# Substitutions in a nanobody directed at an MGMT family protein

Target, an MGMT family protein from the PVC group: MLSGTVSHKPTAFQARVYAAVRLIPRGRVTTYKLVAQYLGCRSWRAVGQALKHNPYAFTRLAAVRRQGLVPVPCHRVIATDGTLGGFEGRRGGAALKRKRALLAAEGVRFQQGRLVDPAGLYSFTV

Starting nanobody (VHH): QVQLVETGGGLVQPGGSLRLSCTASGFTVNDAWPTWYRQAPGKQRELVAVIYAGSDSTNYTDSVRGRFTISRDNTKNMVYLQMNSLKPEDTAVYYCNVPPSISWGQGTQVTVSS

Here is the predicted structure of the unmutated complex.
Amino acid sequence: MLSGTVSHKPTAFQARVYAAVRLIPRGRVTTYKLVAQYLGCRSWRAVGQALKHNPYAFTRLAAVRRQGLVPVPCHRVIATDGTLGGFEGRRGGAALKRKRALLAAEGVRFQQGRLVDPAGLYSFTV
Amino acid sequence: QVQLVETGGGLVQPGGSLRLSCTASGFTVNDAWPTWYRQAPGKQRELVAVIYAGSDSTNYTDSVRGRFTISRDNTKNMVYLQMNSLKPEDTAVYYCNVPPSISWGQGTQVTVSS
């Protein structure tokens, strides 16, 4: 039961998702499906749910760092079709504007709703 | 290691057509985004066309929209660029790629001149 549960500590699955997402370099993005593939998980929807609950997001960077925690760049995870997908549990409005702004600050641009430069796609493979 | 070989370039008059082909080897990810780039002399490499995974939606730089068509044949690991109504400003070396796996081949020269 993911949506009605209050958790003060990430689940084992959430921790694995957050560790994987920390690997995405600044200026690059990946997809929910590629994260799921990296983790051996068949459900990229589950990856999306884990990131929806991310307490270490860059939107809270100062607070995360004051607590001695490592931020998780959930904004660097986008949809398989190159669109932004969701952010903070929303698929539009101010939340997506914040996601786009975080990515723009890292040099990642979108045009007509999709990632402009596909070379920015990160695969976790060596 | 992805290896990419571009072919099909050449000299063509304005208004003509060319079909570029790209053989990709060493990749196994169905979530690749087949892509064409081009680089004209003295200019930075620019995106020409992309196929996004999932929906097979495409995008094109504005200067080629309606004239160029990107396509792929996954059974042959081939990516294509059909180039119609060619203009002198399309003159460039054309490169393909298959993000998230990135490797740069030699490219194929397209020259549009009267």
């Amino acid at each position: 039961m993911l949506s009605g549960t209050v958790s003060h500590k990430p689940t084992a699955f959430q921790a694995r998702v957050y560790a994987a997402v920390r690997l995405i370099p600044r200026g690059r993005v990946t997809t929910y499906k590629l994260v799921a593939q990296y983790l051996g998980c068949r459900s990229w929807r589950a990856v999306g749910q884990a990131l929806k609950h991310n307490p270490y997001a860059f939107t809270r960077l100062a607070a995360v760092r004051r607590q001695g925690l490592v931020p998780v760049p959930c904004h660097r995870v986008i949809a398989t079709d190159g669109t932004l997908g969701g952010f903070e549990g929303r698929r539009g409005g101010a939340a997506l504007k914040r996601k786009r702004a975080l990515l723009a600050a890292e040099g990642v641009r979108f045009q007509q709703g999709r990632l402009v430069d596909p070379a920015g796609l990160y695969s976790f493979t060596v | 290691q992805v290896q990419l070989v571009e072919t099909g370039g050449g000299l063509v008059q304005p208004g003509g057509s060319l079909r570029l082909s790209c053989t990709a080897s060493g990749f196994t990810v169905n979530d690749a985004w087949p892509t064409w780039y081009r680089q004209a002399p003295g200019k930075q490499r620019e995106l020409v066309a992309v196929i996004y995974a999932g929906s097979d939606s495409t995008n094109y730089t504005d200067s080629v929209r309606g004239r160029f068509t990107i396509s792929r044949d996954n059974t042959k690991n081939m990516v294509y660029l059909q180039m119609n109504s060619l203009k002198p400003e399309d003159t460039a070396v054309y490169y393909c790629n298959v993000p998230p796996s990135i490797s740069w081949g030699q490219g194929t020269q397209v020259t549009v001149s009267s």

In the starting model, the nanobody covered a site formed by the target's helical Lys33, Leu34, Gln37 and Pro118 and by loops carrying Thr80 to Gly82 and Arg114 to Ser123. All three binding loops (CDRs) took part, along with the nanobody's framework Leu47. Residues are numbered sequentially along each chain, not by an antibody scheme.

Every structure and every effect on binding described here was computed, not measured. Each mutant was made from, and compared with, the working design, meaning the best one up to that point.

## 1. Y52N and N59A

Computed binding fell sharply with Y52N and N59A, and the mutant could not be placed reliably. In CDR2, Tyr52 had lain against target Asp81, Gly82 and Arg114 and hydrogen-bonded to the Leu115 backbone, whereas Asn59 only grazed target Gln111 and Gln112. Losing the tyrosine was the likelier cause.

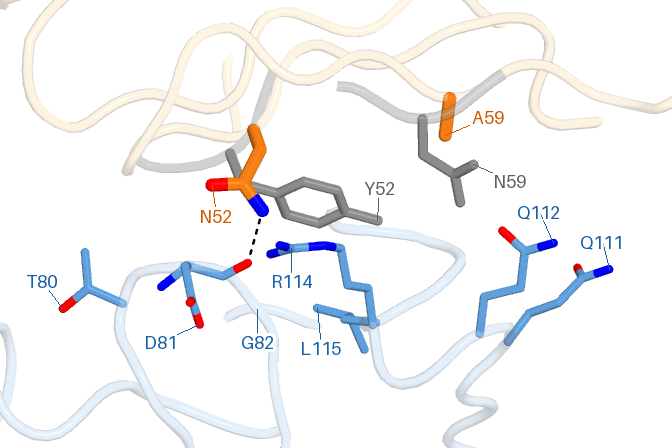
Y52N and N59A near target Asp81, Gln111, Arg114 and Leu115, with old side chains gray, new ones orange and target residues blue. Each close-up shows one of several predicted models, with close polar atoms joined by dashes; only those that persist from model to model count as bonds in the text.

## 2. W33Y and S57R

W33Y with S57R gave a predicted gain and became the working design. In CDR1, Tyr33 kept tryptophan's hydrogen bond to the target's Thr80 backbone and added one to the Gly82 backbone, while losing contact with Leu115. In CDR2, Arg57 rested against target Arg114, giving up serine's hydrogen bond and bringing like charges together. Tyrosine's better fit to the exposed backbone plausibly outweighed that cost, although neither substitution was tested alone.

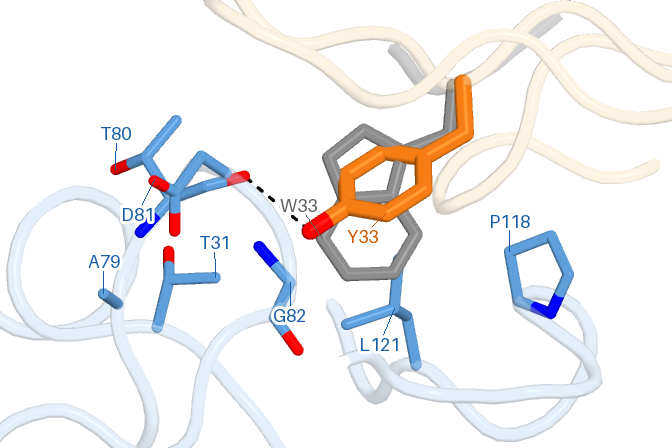
W33Y beside target Thr80, Gly82, Pro118 and Leu121.

## 3. D31K and N59D

The D31K, N59D mutant scored far below the working design, with no dependable binding orientation. Asp31 in CDR1 had formed a salt bridge with target Lys33, so a lysine there would be expected to turn attraction into repulsion. N59D also added a charge at the rim, near target Gln111.

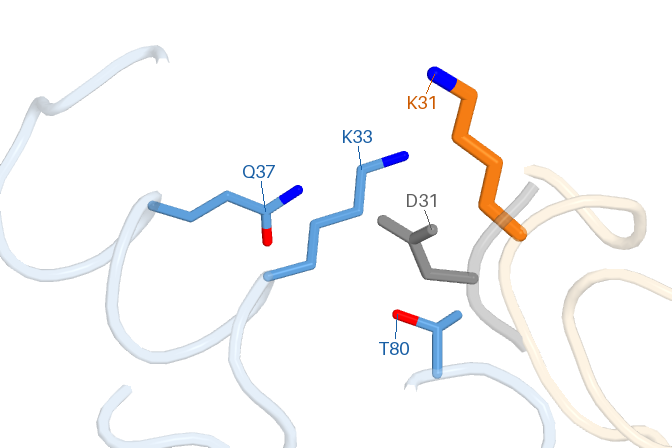
D31K, overlaid on the earlier pose, near target Lys33 and Gln37.

## 4. Y33S and R57Y

Y33S and R57Y made the modelled interaction much weaker. Ser33 only brushed target Thr80, forfeiting the backbone hydrogen bonds and the contacts with Pro118 and Leu121. Tyr57 still touched target Arg114, now without a competing charge, so the loss more likely came from serine's short reach.

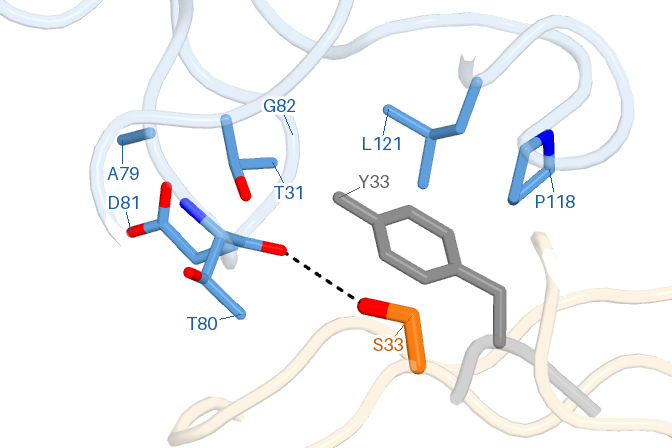
Y33S facing target Thr80, Gly82, Pro118 and Leu121.

## 5. D31E, Y33T, P100S and I102W

A large predicted loss followed D31E, Y33T, P100S and I102W, and the binding position became uncertain. Glu31 preserved the charge, but Thr33 lacked tyrosine's length. In CDR3, polar serine replaced Pro100, which had nestled against target Leu34, Leu121 and Ser123, and bulky tryptophan replaced Ile102 beside target Ala119. Any of these could have contributed.

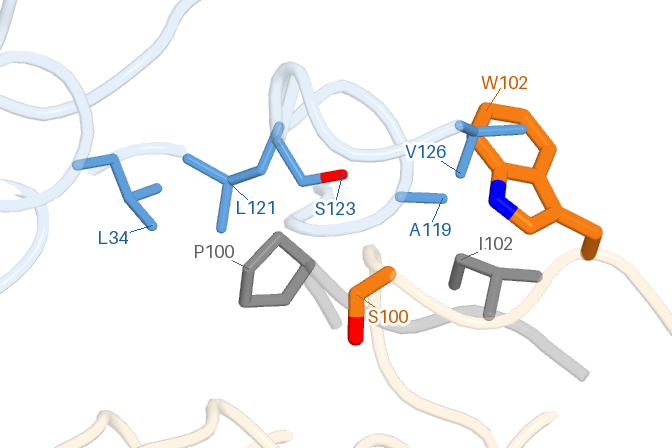
I102W and P100S, overlaid on the earlier pose, near target Leu34, Ala119, Leu121 and Ser123.

## 6. Y33L, R57K, N59D and I102V

With Y33L, R57K, N59D and I102V, computed binding dropped steeply and no trustworthy complex emerged. R57K and I102V were conservative, and position 59 was peripheral. The main suspect was Leu33, whose side chain could not hydrogen-bond to the target's Thr80 or Gly82.

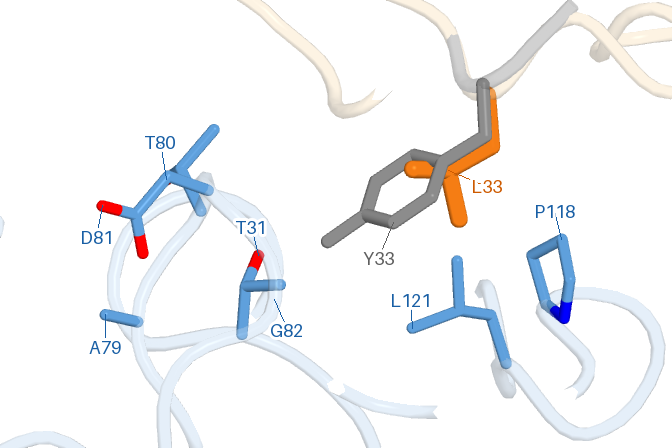
Y33L, overlaid on the earlier pose, near target Thr80, Gly82 and Leu121.

## 7. V50Q and P99N

V50Q with P99N scored far below the working design and left the arrangement of the chains in doubt. Val50 in CDR2 and Pro99 in CDR3 had both touched target Pro118, and Pro99 also met Ala119. A proline ring offers no hydrogen-bonding partner, so the new amides were probably poor neighbours for it.

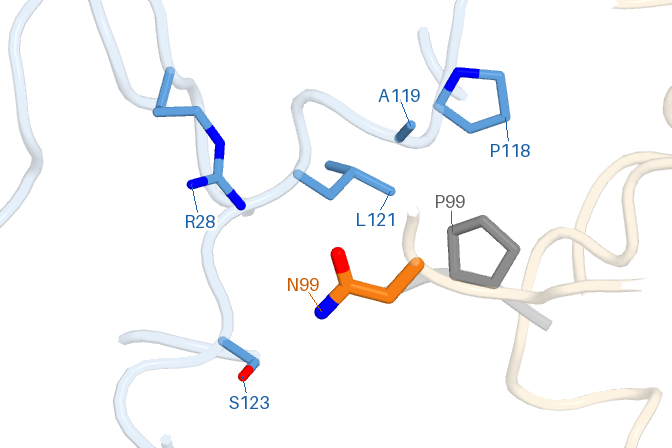
P99N, overlaid on the earlier pose, near target Pro118 and Ala119.

## 8. V50M and Y52F

The modelled interaction became much weaker with V50M and Y52F. Met50 still touched target Pro118 and Phe52 still touched Arg114, but the hydrogen bond to the Leu115 backbone disappeared, as did Tyr33's packing against target Gly82. This suggested a role for the Tyr52 hydroxyl, though methionine may have shared responsibility.

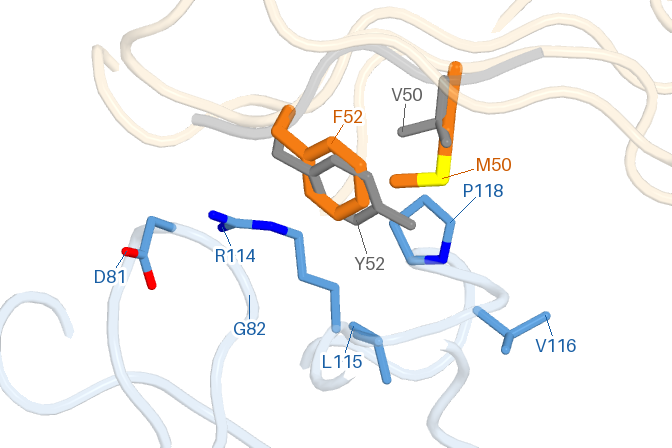
Y52F and V50M beside target Arg114, Leu115 and Pro118.

## 9. Y33H and P100W

Y33H and P100W brought a large predicted loss, without a reliable model of the complex. Histidine can hydrogen-bond but may have been too short to reach the target's Thr80 and Gly82. Tryptophan may have crowded the space by target Leu34 and Leu121 that compact Pro100 had occupied.

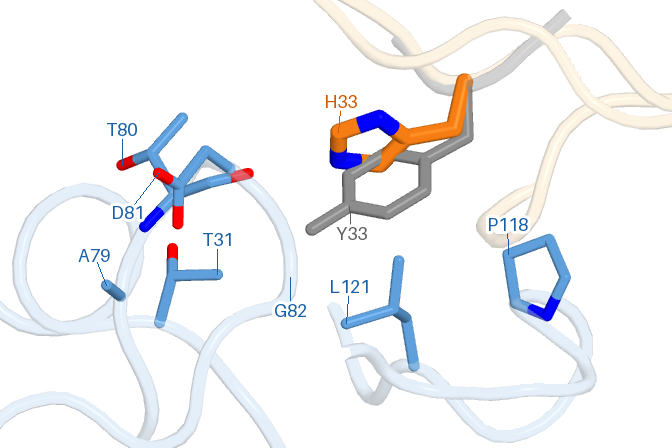
Y33H, overlaid on the earlier pose, near target Thr80, Gly82 and Leu121.

## 10. D31N, Y33H, R57L and P99S

Computed binding went far down for D31N, Y33H, R57L and P99S, and the mutant's placement was unresolved. Leu57 removed the like charge beside target Arg114. However, Asn31 could not form the salt bridge to target Lys33, His33 again displaced tyrosine, and Ser99 put a polar group where the nanobody had met target Pro118.

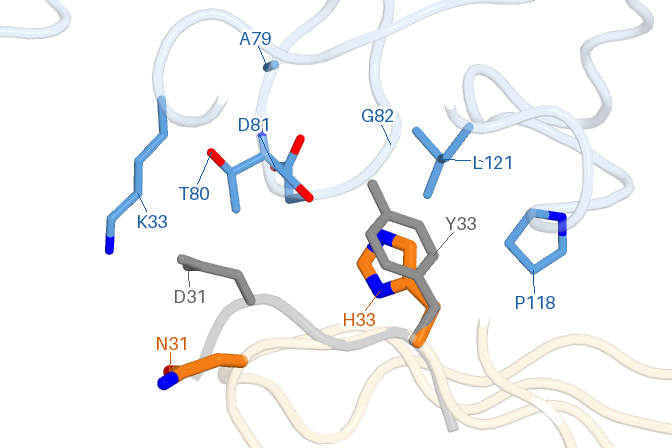
Y33H and D31N, overlaid on the earlier pose, near target Lys33, Thr80 and Gly82.

## 11. N30G, D31I, Y33F and P99N

The mutant carrying N30G, D31I, Y33F and P99N scored far lower, with no credible binding mode. Asn30 in CDR1 had made no consistent contact. Ile31 removed the charge facing target Lys33, Phe33 lacked a hydroxyl for the target backbone, and Asn99 again brought an amide toward target Pro118. Their effects could not be separated.

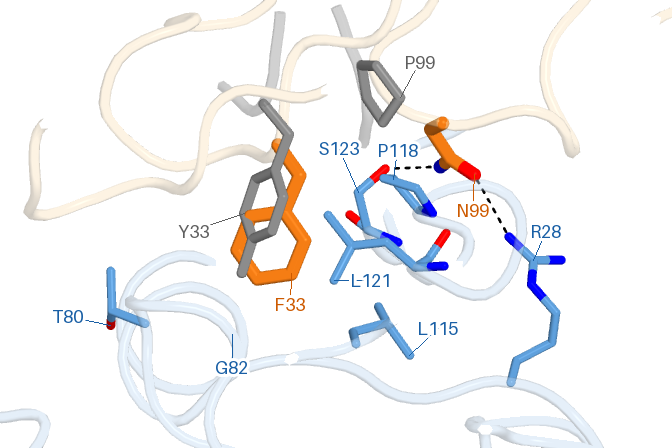
Y33F and P99N near target Thr80, Gly82, Pro118 and Leu121.

## 12. D31V and V50F

D31V and V50F made the modelled interaction stronger, and both were carried forward. Val31 gave up the salt bridge but lay against target Lys33, Leu34 and Gln37. Phe50 retained target Pro118 and reached Val116 as well. Leu47 regained contact with target Pro118, and Tyr52 with Asp81 and Gly82, although Tyr33 packed less against Gly82 and Tyr37 lost a hydrogen bond to target Asp117. Broader nonpolar contact apparently more than repaid the lost polar interactions.

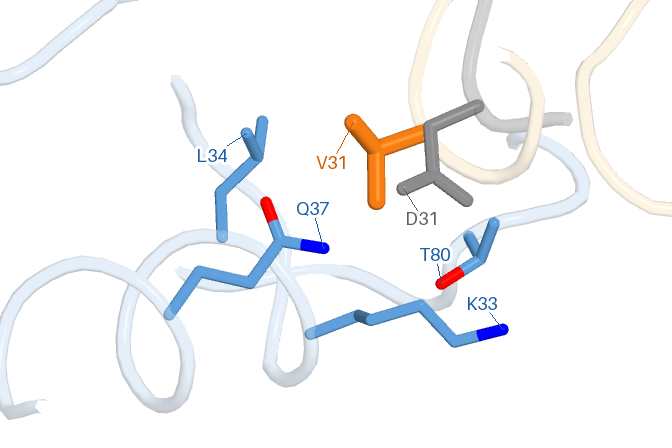
D31V beside target Lys33, Leu34 and Gln37.

## 13. T28N and T35V

T28N with T35V produced a predicted loss. Both lay in CDR1: Asn28 hydrogen-bonded to target Gln37, which threonine had only skimmed, and Val35 touched target Pro118 as its predecessor had. These contacts did not explain the decline.

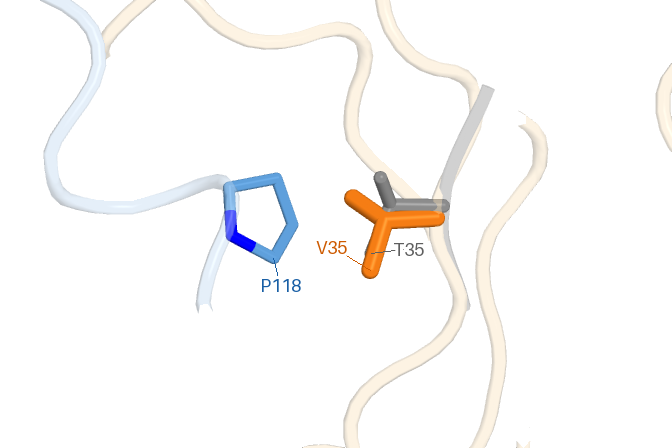
T35V beside target Pro118.

## 14. T28N, T35V, P99A and I102L

Computed binding went up when T28N and T35V were joined by P99A and I102L, and this mutant became the working design. Asn28 again bonded to target Gln37. Val35 and Ala99 touched target Pro118, while Tyr33 no longer did, and position 102 had no consistent contact before or after. Comparison with mutant 13 traced the difference to the CDR3 pair. Replacing rigid proline may have let the loop settle better, but the contacts did not reveal the cause.

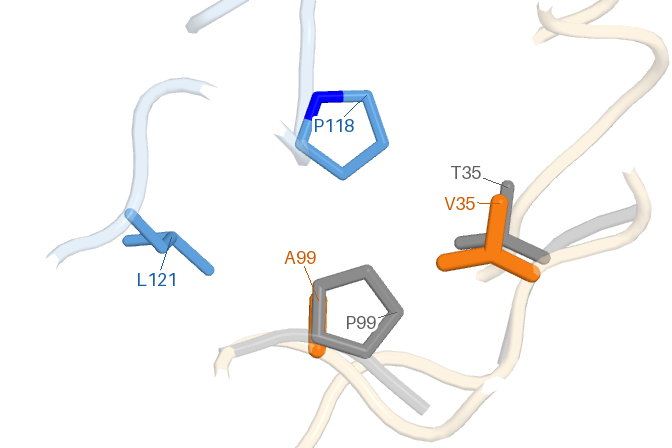
P99A and T35V near target Pro118 and Leu121.

## 15. V31M, F50M, A53K and A99F

V31M, F50M, A53K and A99F caused a large predicted loss, and the complex could not be modelled with confidence. Flexible methionines replaced the valine beside target Lys33 and Leu34 and the ring against Val116 and Pro118. Long Lys53 in CDR2 replaced an alanine that had just reached target Thr80 and Asp81, and Phe99 may have been too large beside target Pro118.

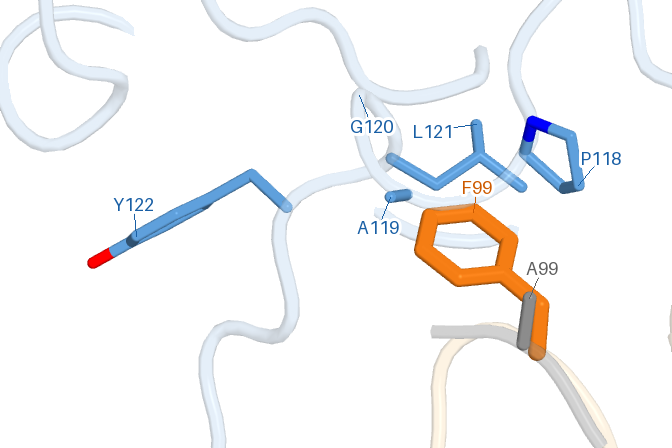
A99F, overlaid on the earlier pose, near target Pro118, Ala119 and Leu121.

## 16. Y33W and Y52P

The Y33W, Y52P mutant scored below the working design. Trp33 touched more of the target, including Leu115 and Pro118, and kept the Thr80 hydrogen bond, but lost the one to Gly82. Pro52 touched only target Asp81, abandoning Gly82, Arg114 and the bond to Leu115, and Ala99 lost target Pro118. Tryptophan's wider contact seemingly could not offset these losses.

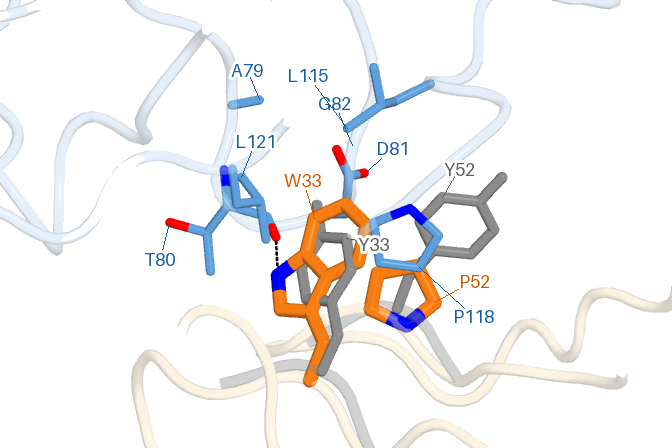
Y33W and Y52P near target Thr80, Asp81, Gly82 and Leu115.

## The resulting design

Mutant 14 was the best overall, with a confidently modelled interface and computed binding far above that of the starting nanobody. It carried T28N, D31V, W33Y, T35V, V50F, S57R, P99A and I102L.

Final sequence: QVQLVETGGGLVQPGGSLRLSCTASGFNVNVAYPVWYRQAPGKQRELVAFIYAGSDRTNYTDSVRGRFTISRDNTKNMVYLQMNSLKPEDTAVYYCNVAPSLSWGQGTQVTVSS

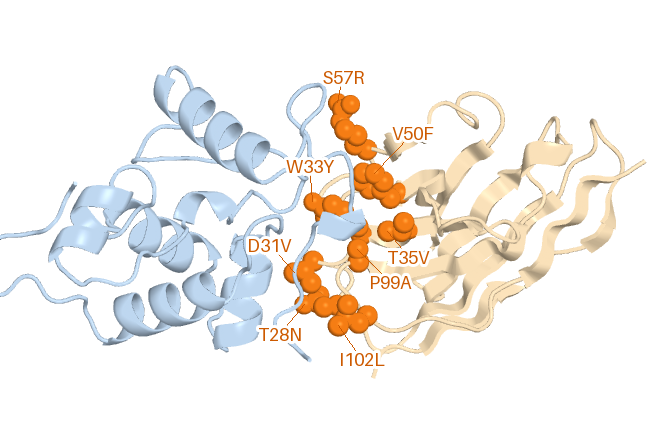
The final complex, with the target pale blue, the nanobody pale orange and side chains that differ from the start as orange spheres.

## What the target asks of a binder

The predictions favored tyrosines at nanobody positions 33 and 52, long enough to hydrogen-bond to the target backbone at Thr80, Gly82 and Leu115. They also favored a nonpolar surround for target Pro118, built from Val35, Leu47, Phe50 and a small residue at 99. Compact Val31 and Pro100 suited the surfaces around target Leu34 and Leu121. Asn28 and Arg57 were compatible with predicted gains, but neither showed a benefit of its own.

Most substitutions were tested in groups, so the cautions are inferences. The predictions argued against side chains at 33 that are short or cannot hydrogen-bond, replacement of Tyr52, polar groups at 50 or 99, a positive charge at 31, and bulky rings at 99 or 100.